Researcher: The starting design is an antibody Fv against a DUF3791 domain-containing protein from Eggerthellaceae.

Target: MSEIERRKIDFSVFLLHRLSDRFERPAAHLYRELEPAKVFEGYVIPYYDVLHTLGEEYLVEDVIAYARNRGVML

Starting design: VH: EVQLVESGGGLVQPGGSLRLSCAASGFNFSRSYIHWVRQSPGKGLEWVARIYIDFDIIRYADSVKGRFTISADTSKNTAYLQMNSLRAEDTAIYYCSRIDVSGSGALGYWGQGTLVTVSS VL: DIQMTQSPILLSASVGDRVTITCRASQDISNNLAWYQQRTNGSPRLLIYSASSLQSGVPSRFSGSRSGTDFTLTISSLQPEDIADYYCQQAWSSYLTFGAGTKVEIK

Structure prediction before any mutation:
Amino acid sequence: MSEIERRKIDFSVFLLHRLSDRFERPAAHLYRELEPAKVFEGYVIPYYDVLHTLGEEYLVEDVIAYARNRGVML
Amino acid sequence: EVQLVESGGGLVQPGGSLRLSCAASGFNFSRSYIHWVRQSPGKGLEWVARIYIDFDIIRYADSVKGRFTISADTSKNTAYLQMNSLRAEDTAIYYCSRIDVSGSGALGYWGQGTLVTVSS
Amino acid sequence: DIQMTQSPILLSASVGDRVTITCRASQDISNNLAWYQQRTNGSPRLLIYSASSLQSGVPSRFSGSRSGTDFTLTISSLQPEDIADYYCQQAWSSYLTFGAGTKVEIK
Repeated sequence: MSEIERRKIDFSVFLLHRLSDRFERPAAHLYRELEPAKVFEGYVIPYYDVLHTLGEEYLVEDVIAYARNRGVML
Repeated sequence: EVQLVESGGGLVQPGGSLRLSCAASGFNFSRSYIHWVRQSPGKGLEWVARIYIDFDIIRYADSVKGRFTISADTSKNTAYLQMNSLRAEDTAIYYCSRIDVSGSGALGYWGQGTLVTVSS
Repeated sequence: DIQMTQSPILLSASVGDRVTITCRASQDISNNLAWYQQRTNGSPRLLIYSASSLQSGVPSRFSGSRSGTDFTLTISSLQPEDIADYYCQQAWSSYLTFGAGTKVEIK
């Protein structure tokens, strides 16, 4: 696994845990709710270069908006 | 070369409307965050609105929510700010700006600004 | 809202002086702070991002630092072209806020 691929995975795990804390839900359950909307494979991972530089609250707010725009009930 | 060029400013009466345009070039417009920031005499810089174009993720400052609408047309590489129900306190120079992808949400690129004057 | 308290409002200094502008955030914003320069009749220009990273094309006499919620912009040796207004800005939240600004002039 390349260094950049590892960083993208670590970032995705970090973000999932922030969402888990924010909603007080298990990370695994949130992941399953987010998967149909392609939150990680369609948004977080492909746009890593921009997203990982944002403030944590900025990032969390925009990920939530992305998911809600695609019908995820958060 | 990244360029942002604002247009559409002018003099308008209170309660009136204006549409500002931000013509963009030199970067991937659809993958960008575009912001509107305004500056009035004595009040400094005030963030107004932004859009993450690919995903239509939009935010407004409380002072303009319900009156202003940010949008983008990717076929024209142009962002817009539709300003309705204008008030004297909306008088300002309006800048469009783009985040620098290396810069942690910092506004790395700015247009020249367009002046909006709201006066009876 | 995250308030950015910037000081001083006005700073008069001589060419060659070391000048320091400070900005305090009302809460922890990590390193998500930027500094801008705006010359008369110009648009804002990004100087520093991520609290301490120098933007490409900005002279090395500019530097930024952080201590907790206190942020500092330093010009190590003030030049005549540095006469401008300076602003800090937080990007921790998607609701961006700016400091009120510091006018720097040559005495």

How does it sit?

Modeller: All structures and binding effects here are computed predictions, not measurements. Numbering is sequential along each chain; H: and L: mark heavy and light chains, and target residues have no prefix. CDR-H2 covers an aromatic patch of Tyr43, Tyr47 and Tyr66, while H:Arg50 and H:Arg59 form salt bridges with Asp62. H:Tyr33 lies against Val50, Leu54, Tyr58 and Asp62, and CDR-L3 pairs with the backbone from Gly55 to Tyr58.

Researcher: What does H:F55I/H:I99Q/H:S102G do? H:Phe55 rests on the three tyrosines; in CDR-H3, H:Ile99 grazes Leu54 and H:Ser102 has no stable contact.

Modeller: It scores above the start and becomes the template, the best design so far and the base for further changes. H:Ile55 keeps the tyrosines, H:Gly102 brushes Asp49 and Thr53, and H:Gln99 packs against Tyr58 and hydrogen-bonds to it. That amide bond may help, though the three changes share the result.

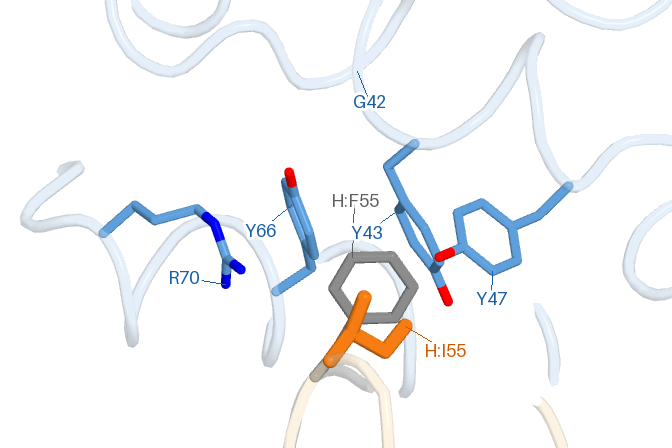
H:F55I near Tyr43, Tyr47 and Tyr66, with the old side chain gray, the new one orange and target residues blue. The close-ups each come from a single predicted structure, whose polar contacts are dashed; the description keeps to bonds found in a majority of the models.

Researcher: And H:Y52K? In the template, H:Tyr52 leans on Tyr47.

Modeller: That scores below the template. Lysine still reaches Tyr47, but a flexible, charged chain probably suits this hydrophobic spot less than a ring does.

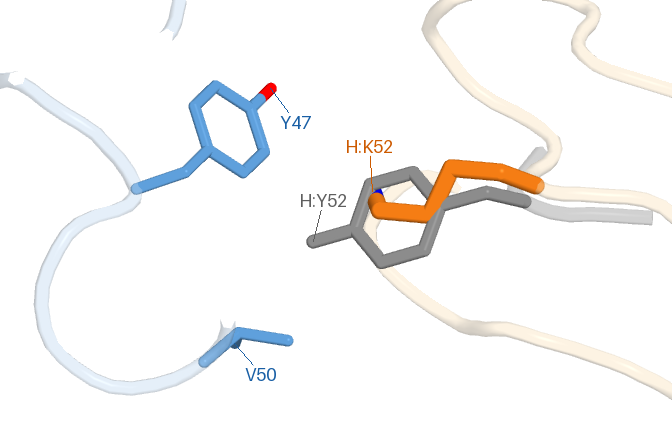
H:Y52K beside Tyr47 and Val50.

Researcher: What about H:Q99L/H:G102H/L:L96M? H:Gln99 bonds to Tyr58, H:Gly102 brushes Asp49 and Thr53, and L:Leu96 grazes Tyr58.

Modeller: The design scores far below the template. All three new residues make only glancing contact. Leucine cannot replace glutamine's hydrogen bond, and histidine may crowd the loop, but their effects are not separable.

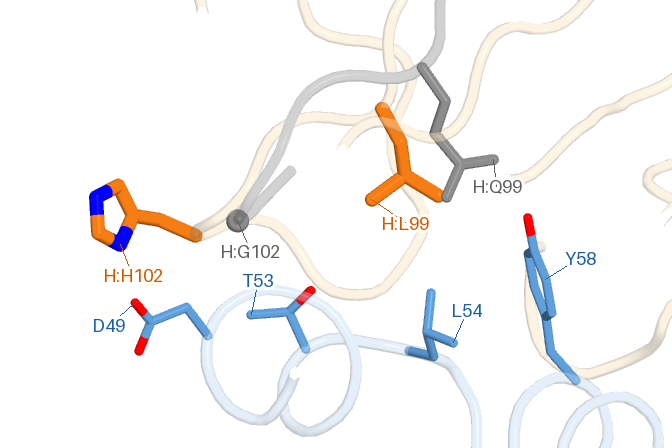
H:Q99L/H:G102H with Asp49, Thr53, Leu54 and Tyr58.

Researcher: Take H:Y52F/H:S104G. H:Tyr52 touches Tyr47, and H:Ser104 hydrogen-bonds to the Thr53 backbone.

Modeller: Scoring above the template, this pair is carried forward. H:Phe52 reaches Tyr43, Tyr47 and Val50, H:Gly104 bonds to Thr53 through its own backbone, and H:Arg31 gains a salt bridge with Asp49. Shedding a hydroxyl may let the ring settle into the hydrophobic patch, although the glycine could matter too.

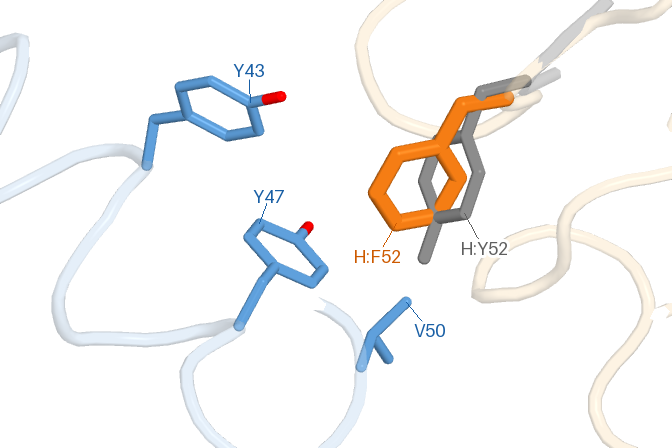
H:Y52F among Tyr43, Tyr47 and Val50.

Researcher: How does H:I55W/L:N32Y/L:S93Y fare? H:Ile55 covers the tyrosines, L:Asn32 touches Gly55 and bonds to the Thr53 backbone, and L:Ser93 skims Glu57 and Tyr58.

Modeller: It comes out about level, so the template stays. H:Trp55 adds Arg70 and a hydrogen bond to Tyr47, L:Tyr32 adds Leu54, and L:Tyr93 rests on Glu57. Losses elsewhere, including H:Phe52 leaving Tyr43, may offset the extra surface.

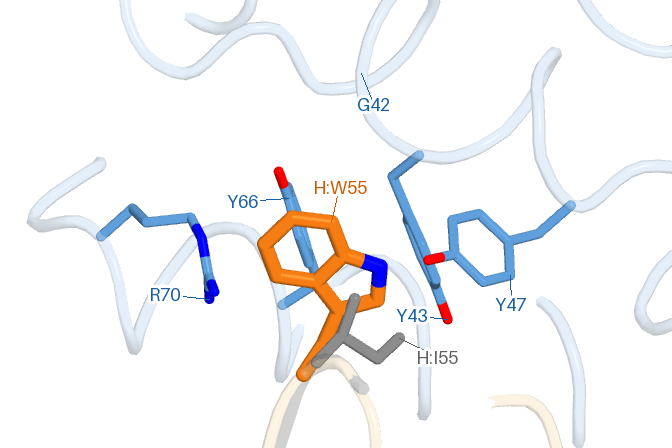
H:I55W with Tyr43, Tyr47, Tyr66 and Arg70.

Researcher: H:Gly103 only grazes Thr53. What happens with H:G103W?

Modeller: This single change scores far below the template. Tryptophan finds no new partner, while H:Gly104 loses its bond to Thr53 and L:Asn32 leaves Gly55. The loop probably needs glycine's small size or backbone freedom here.

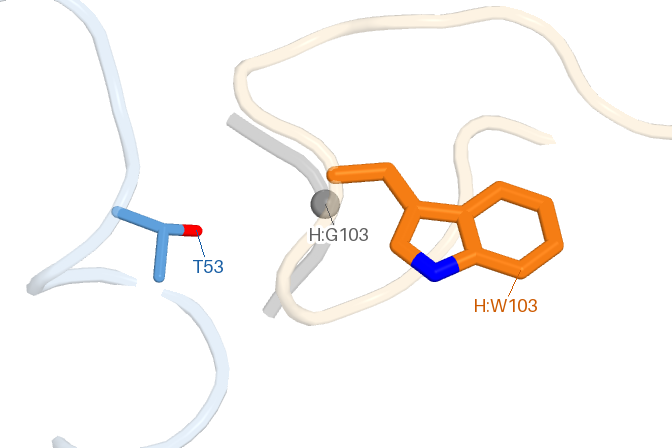
H:G103W next to Thr53.

Researcher: And H:F52Y/H:G102S, restoring two starting residues? H:Phe52 contacts Tyr43, Tyr47 and Val50; H:Gly102 brushes Asp49 and Thr53.

Modeller: Together they score below the template. Tyrosine keeps only Tyr47, and H:Arg31 loses its salt bridge. Serine's contacts match glycine's, which points tentatively to the ring's hydroxyl.

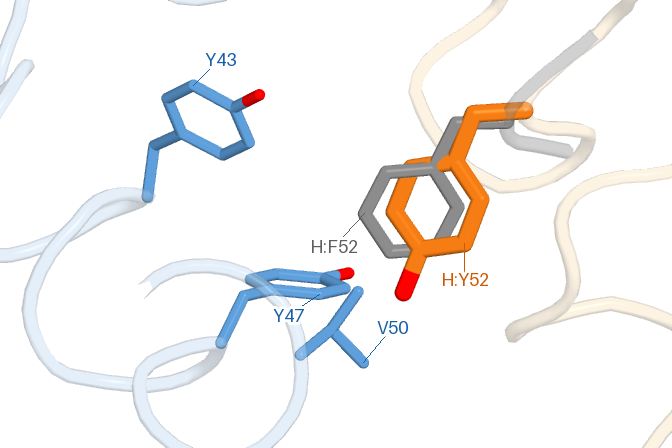
H:F52Y with Tyr43, Tyr47 and Val50.

Researcher: Consider H:I55F/H:G102S/L:A91L. H:Ile55 sits on the tyrosines, H:Gly102 lightly touches Asp49 and Thr53, and L:Ala91 pairs with the Gly55 backbone.

Modeller: The result is roughly a tie, and the template stands. H:Phe55 covers the same tyrosines, and L:Leu91 keeps the backbone bond, which needs no particular side chain. H:Ser102 drifts from the target, and H:Phe52 loses Tyr43 and Val50. Opposing effects could be cancelling.

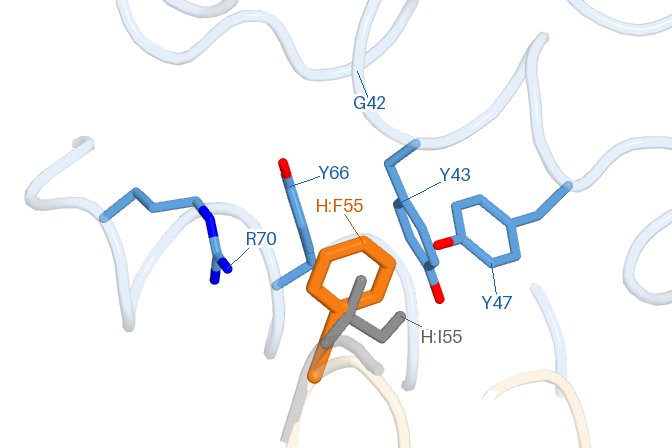
H:I55F near Tyr43, Tyr47 and Tyr66.

Researcher: What of H:G103T/H:G104Q? The first glycine grazes Thr53, and the second bonds to it.

Modeller: They score below the template. H:Gln104 makes a backbone bond with Thr53, but H:Thr103 has no lasting contact, and L:Asn32 loses Thr53 and Gly55. The added side chains may disturb how the two loops sit together.

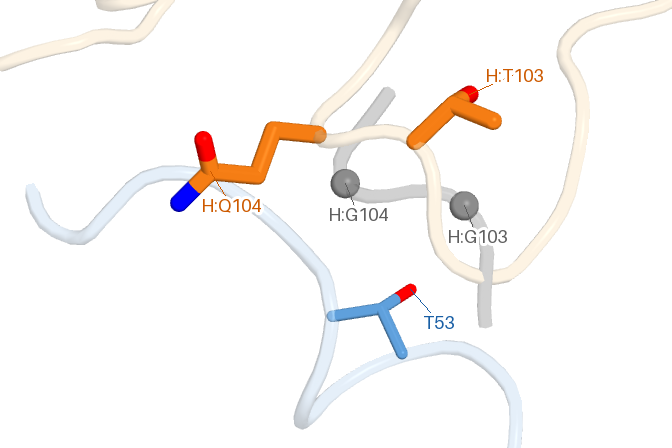
H:G103T/H:G104Q beside Thr53.

Researcher: H:Ile57 lies against Tyr43, Asp62 and Tyr66. How does H:I57V compare?

Modeller: About even, leaving the template unchanged. The shorter valine gives up Tyr43 but holds the other two, so that extra reach seems dispensable.

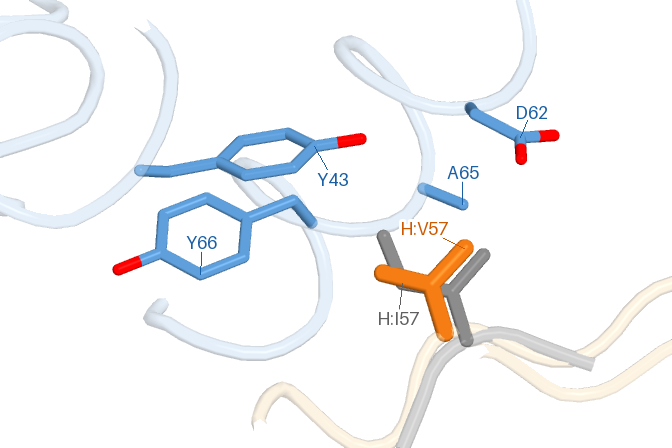
H:I57V with Tyr43, Asp62 and Tyr66.

Researcher: And H:I55F alone, where isoleucine touches the three tyrosines?

Modeller: Alone, it scores above the template and replaces it. Phenylalanine has the same partners, but its flat ring may fit them better. This suggests that H:G102S, L:A91L or both masked the benefit earlier, and that the first design gained through its CDR-H3 changes.

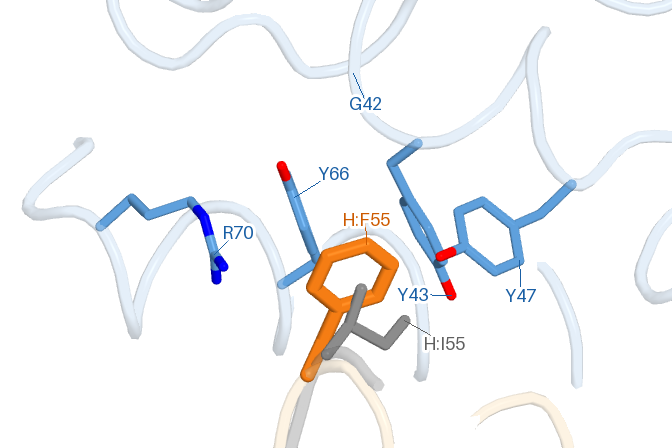
H:I55F against Tyr43, Tyr47 and Tyr66.

Researcher: H:Asp54 touches Tyr47 and hydrogen-bonds to it. What does H:D54A do?

Modeller: It makes no clear difference and is not kept. Alanine retains the packing without the bond, which may be worth little because water can substitute for it.

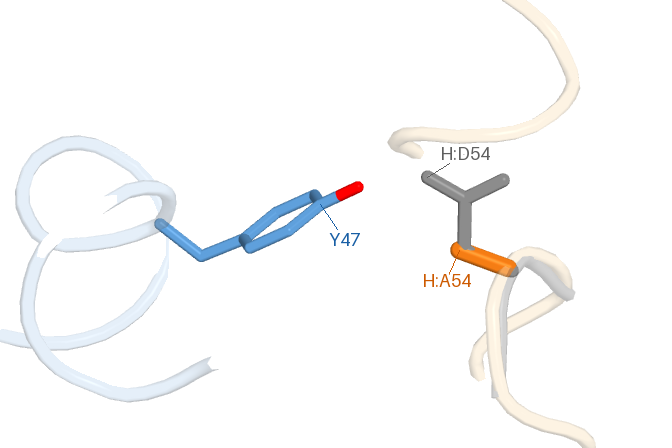
H:D54A beside Tyr47.

Researcher: What about H:R50W/H:R59Y/L:N32F? H:Arg50 touches Tyr58 and pairs with Asp62, H:Arg59 now pairs with Glu61, and L:Asn32 contacts Thr53 and Gly55.

Modeller: That design scores far below the template. The pose shifts, neither H:Trp50 nor H:Tyr59 holds a contact, and L:Phe32 lands on Arg68. Removing both positive charges opposite an acidic surface is a likely cause, though the light-chain change may contribute.

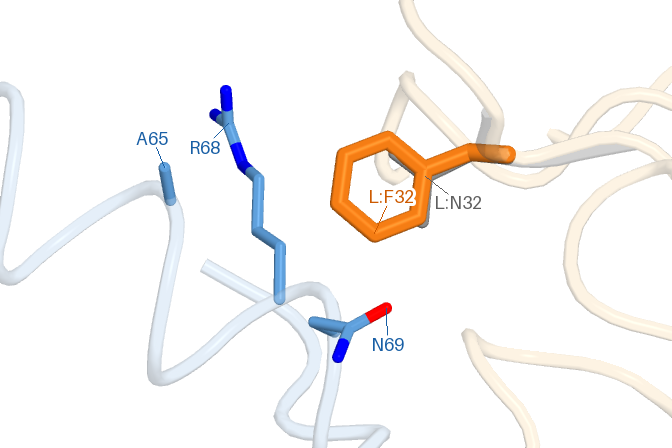
L:N32F near Ala65, Arg68 and Asn69, with the old binder laid onto the new pose.

Researcher: How about H:F52Y/H:G103A/L:S93D? H:Phe52 rests on Tyr47 and Val50, H:Gly103 grazes Thr53, and L:Ser93 skims Glu57 and Tyr58.

Modeller: The three combined score far below the template. H:Tyr52 trades Tyr47 for Tyr43, H:Ala103 gains a backbone bond to Thr53, and L:Asp93 remains peripheral. The contacts hardly explain so large a drop; loop strain or repulsion between aspartate and Glu57 might.

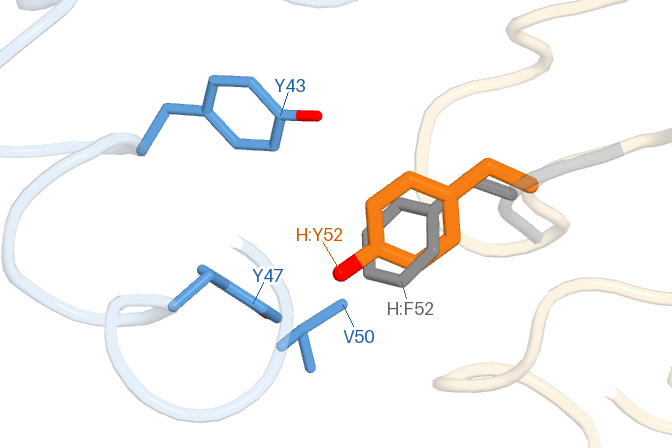
H:F52Y near Tyr43, Tyr47 and Val50.

Researcher: Take H:Y33L/L:N32V. H:Tyr33 spans Val50, Leu54, Tyr58 and Asp62, hydrogen-bonding to the last; L:Asn32 bonds to Thr53 and touches Gly55.

Modeller: Here the design scores far below the template. H:Leu33 keeps only Tyr58, and L:Val32 only Gly55. Neither side chain can hydrogen-bond, and losing the tyrosine's broad contact plausibly costs most, though it is not changed alone.

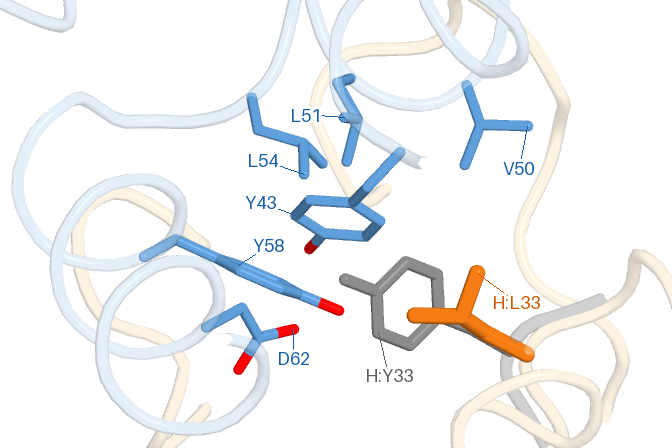
H:Y33L with Val50, Leu54, Tyr58 and Asp62.

Researcher: And H:R50L, where arginine lies on Tyr58 and pairs with Asp62?

Modeller: It scores below the template. Leucine scarcely reaches Tyr58 and cannot form the salt bridge, and H:Arg59 loses its own with Glu61. As with the tryptophan design, this suggests the site needs a long, positive side chain.

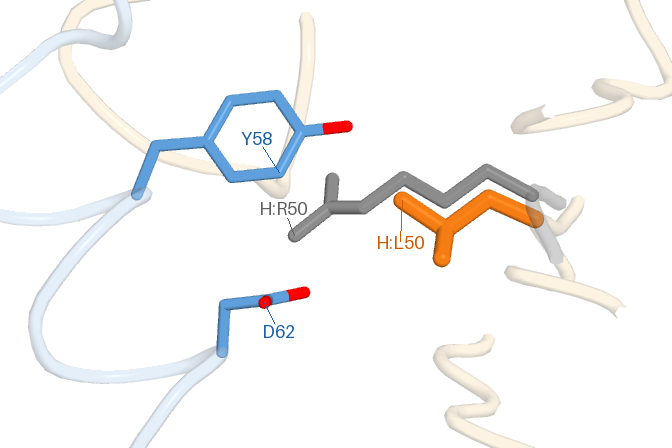
H:R50L with Tyr58 and Asp62.

Researcher: Which design is best overall?

Modeller: The template that took H:I55F alone. It scores far above the start, with a confidently predicted interface. Since position 55 is back to phenylalanine, its net changes are H:Y52F/H:I99Q/H:S102G/H:S104G.

Final design: VH: EVQLVESGGGLVQPGGSLRLSCAASGFNFSRSYIHWVRQSPGKGLEWVARIFIDFDIIRYADSVKGRFTISADTSKNTAYLQMNSLRAEDTAIYYCSRQDVGGGGALGYWGQGTLVTVSS VL: DIQMTQSPILLSASVGDRVTITCRASQDISNNLAWYQQRTNGSPRLLIYSASSLQSGVPSRFSGSRSGTDFTLTISSLQPEDIADYYCQQAWSSYLTFGAGTKVEIK

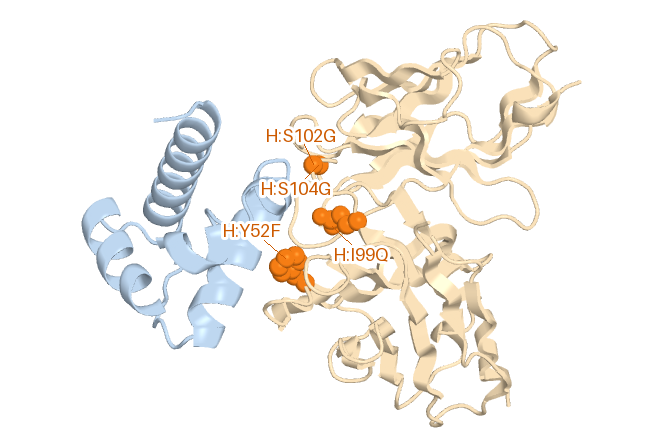
The final complex, with the target pale blue, the binder pale orange and side chains differing from the start as orange spheres.

Researcher: So what does this target want from a binder?

Modeller: The predictions favor phenylalanines at H:52 and H:55 against the tyrosine patch and Val50, and H:Tyr33 spanning Val50 to Asp62. They favor arginines at H:50 and H:59 facing Asp62 and Glu61, and H:Gln99 bonding to Tyr58. Near Thr53 they prefer glycines from H:102 to H:104 and a hydrogen-bonding side chain at L:32, while L:Trp92 pairs with the backbone of Glu57 and Tyr58. Several of these preferences rest on combined changes. H:54 tolerates alanine, and H:57 valine.

The clearest things to avoid are bulk at H:103, lysine at H:52 and a hydrophobic replacement for H:Arg50. Adding large rings at the edges to gain contacts brings no predicted benefit.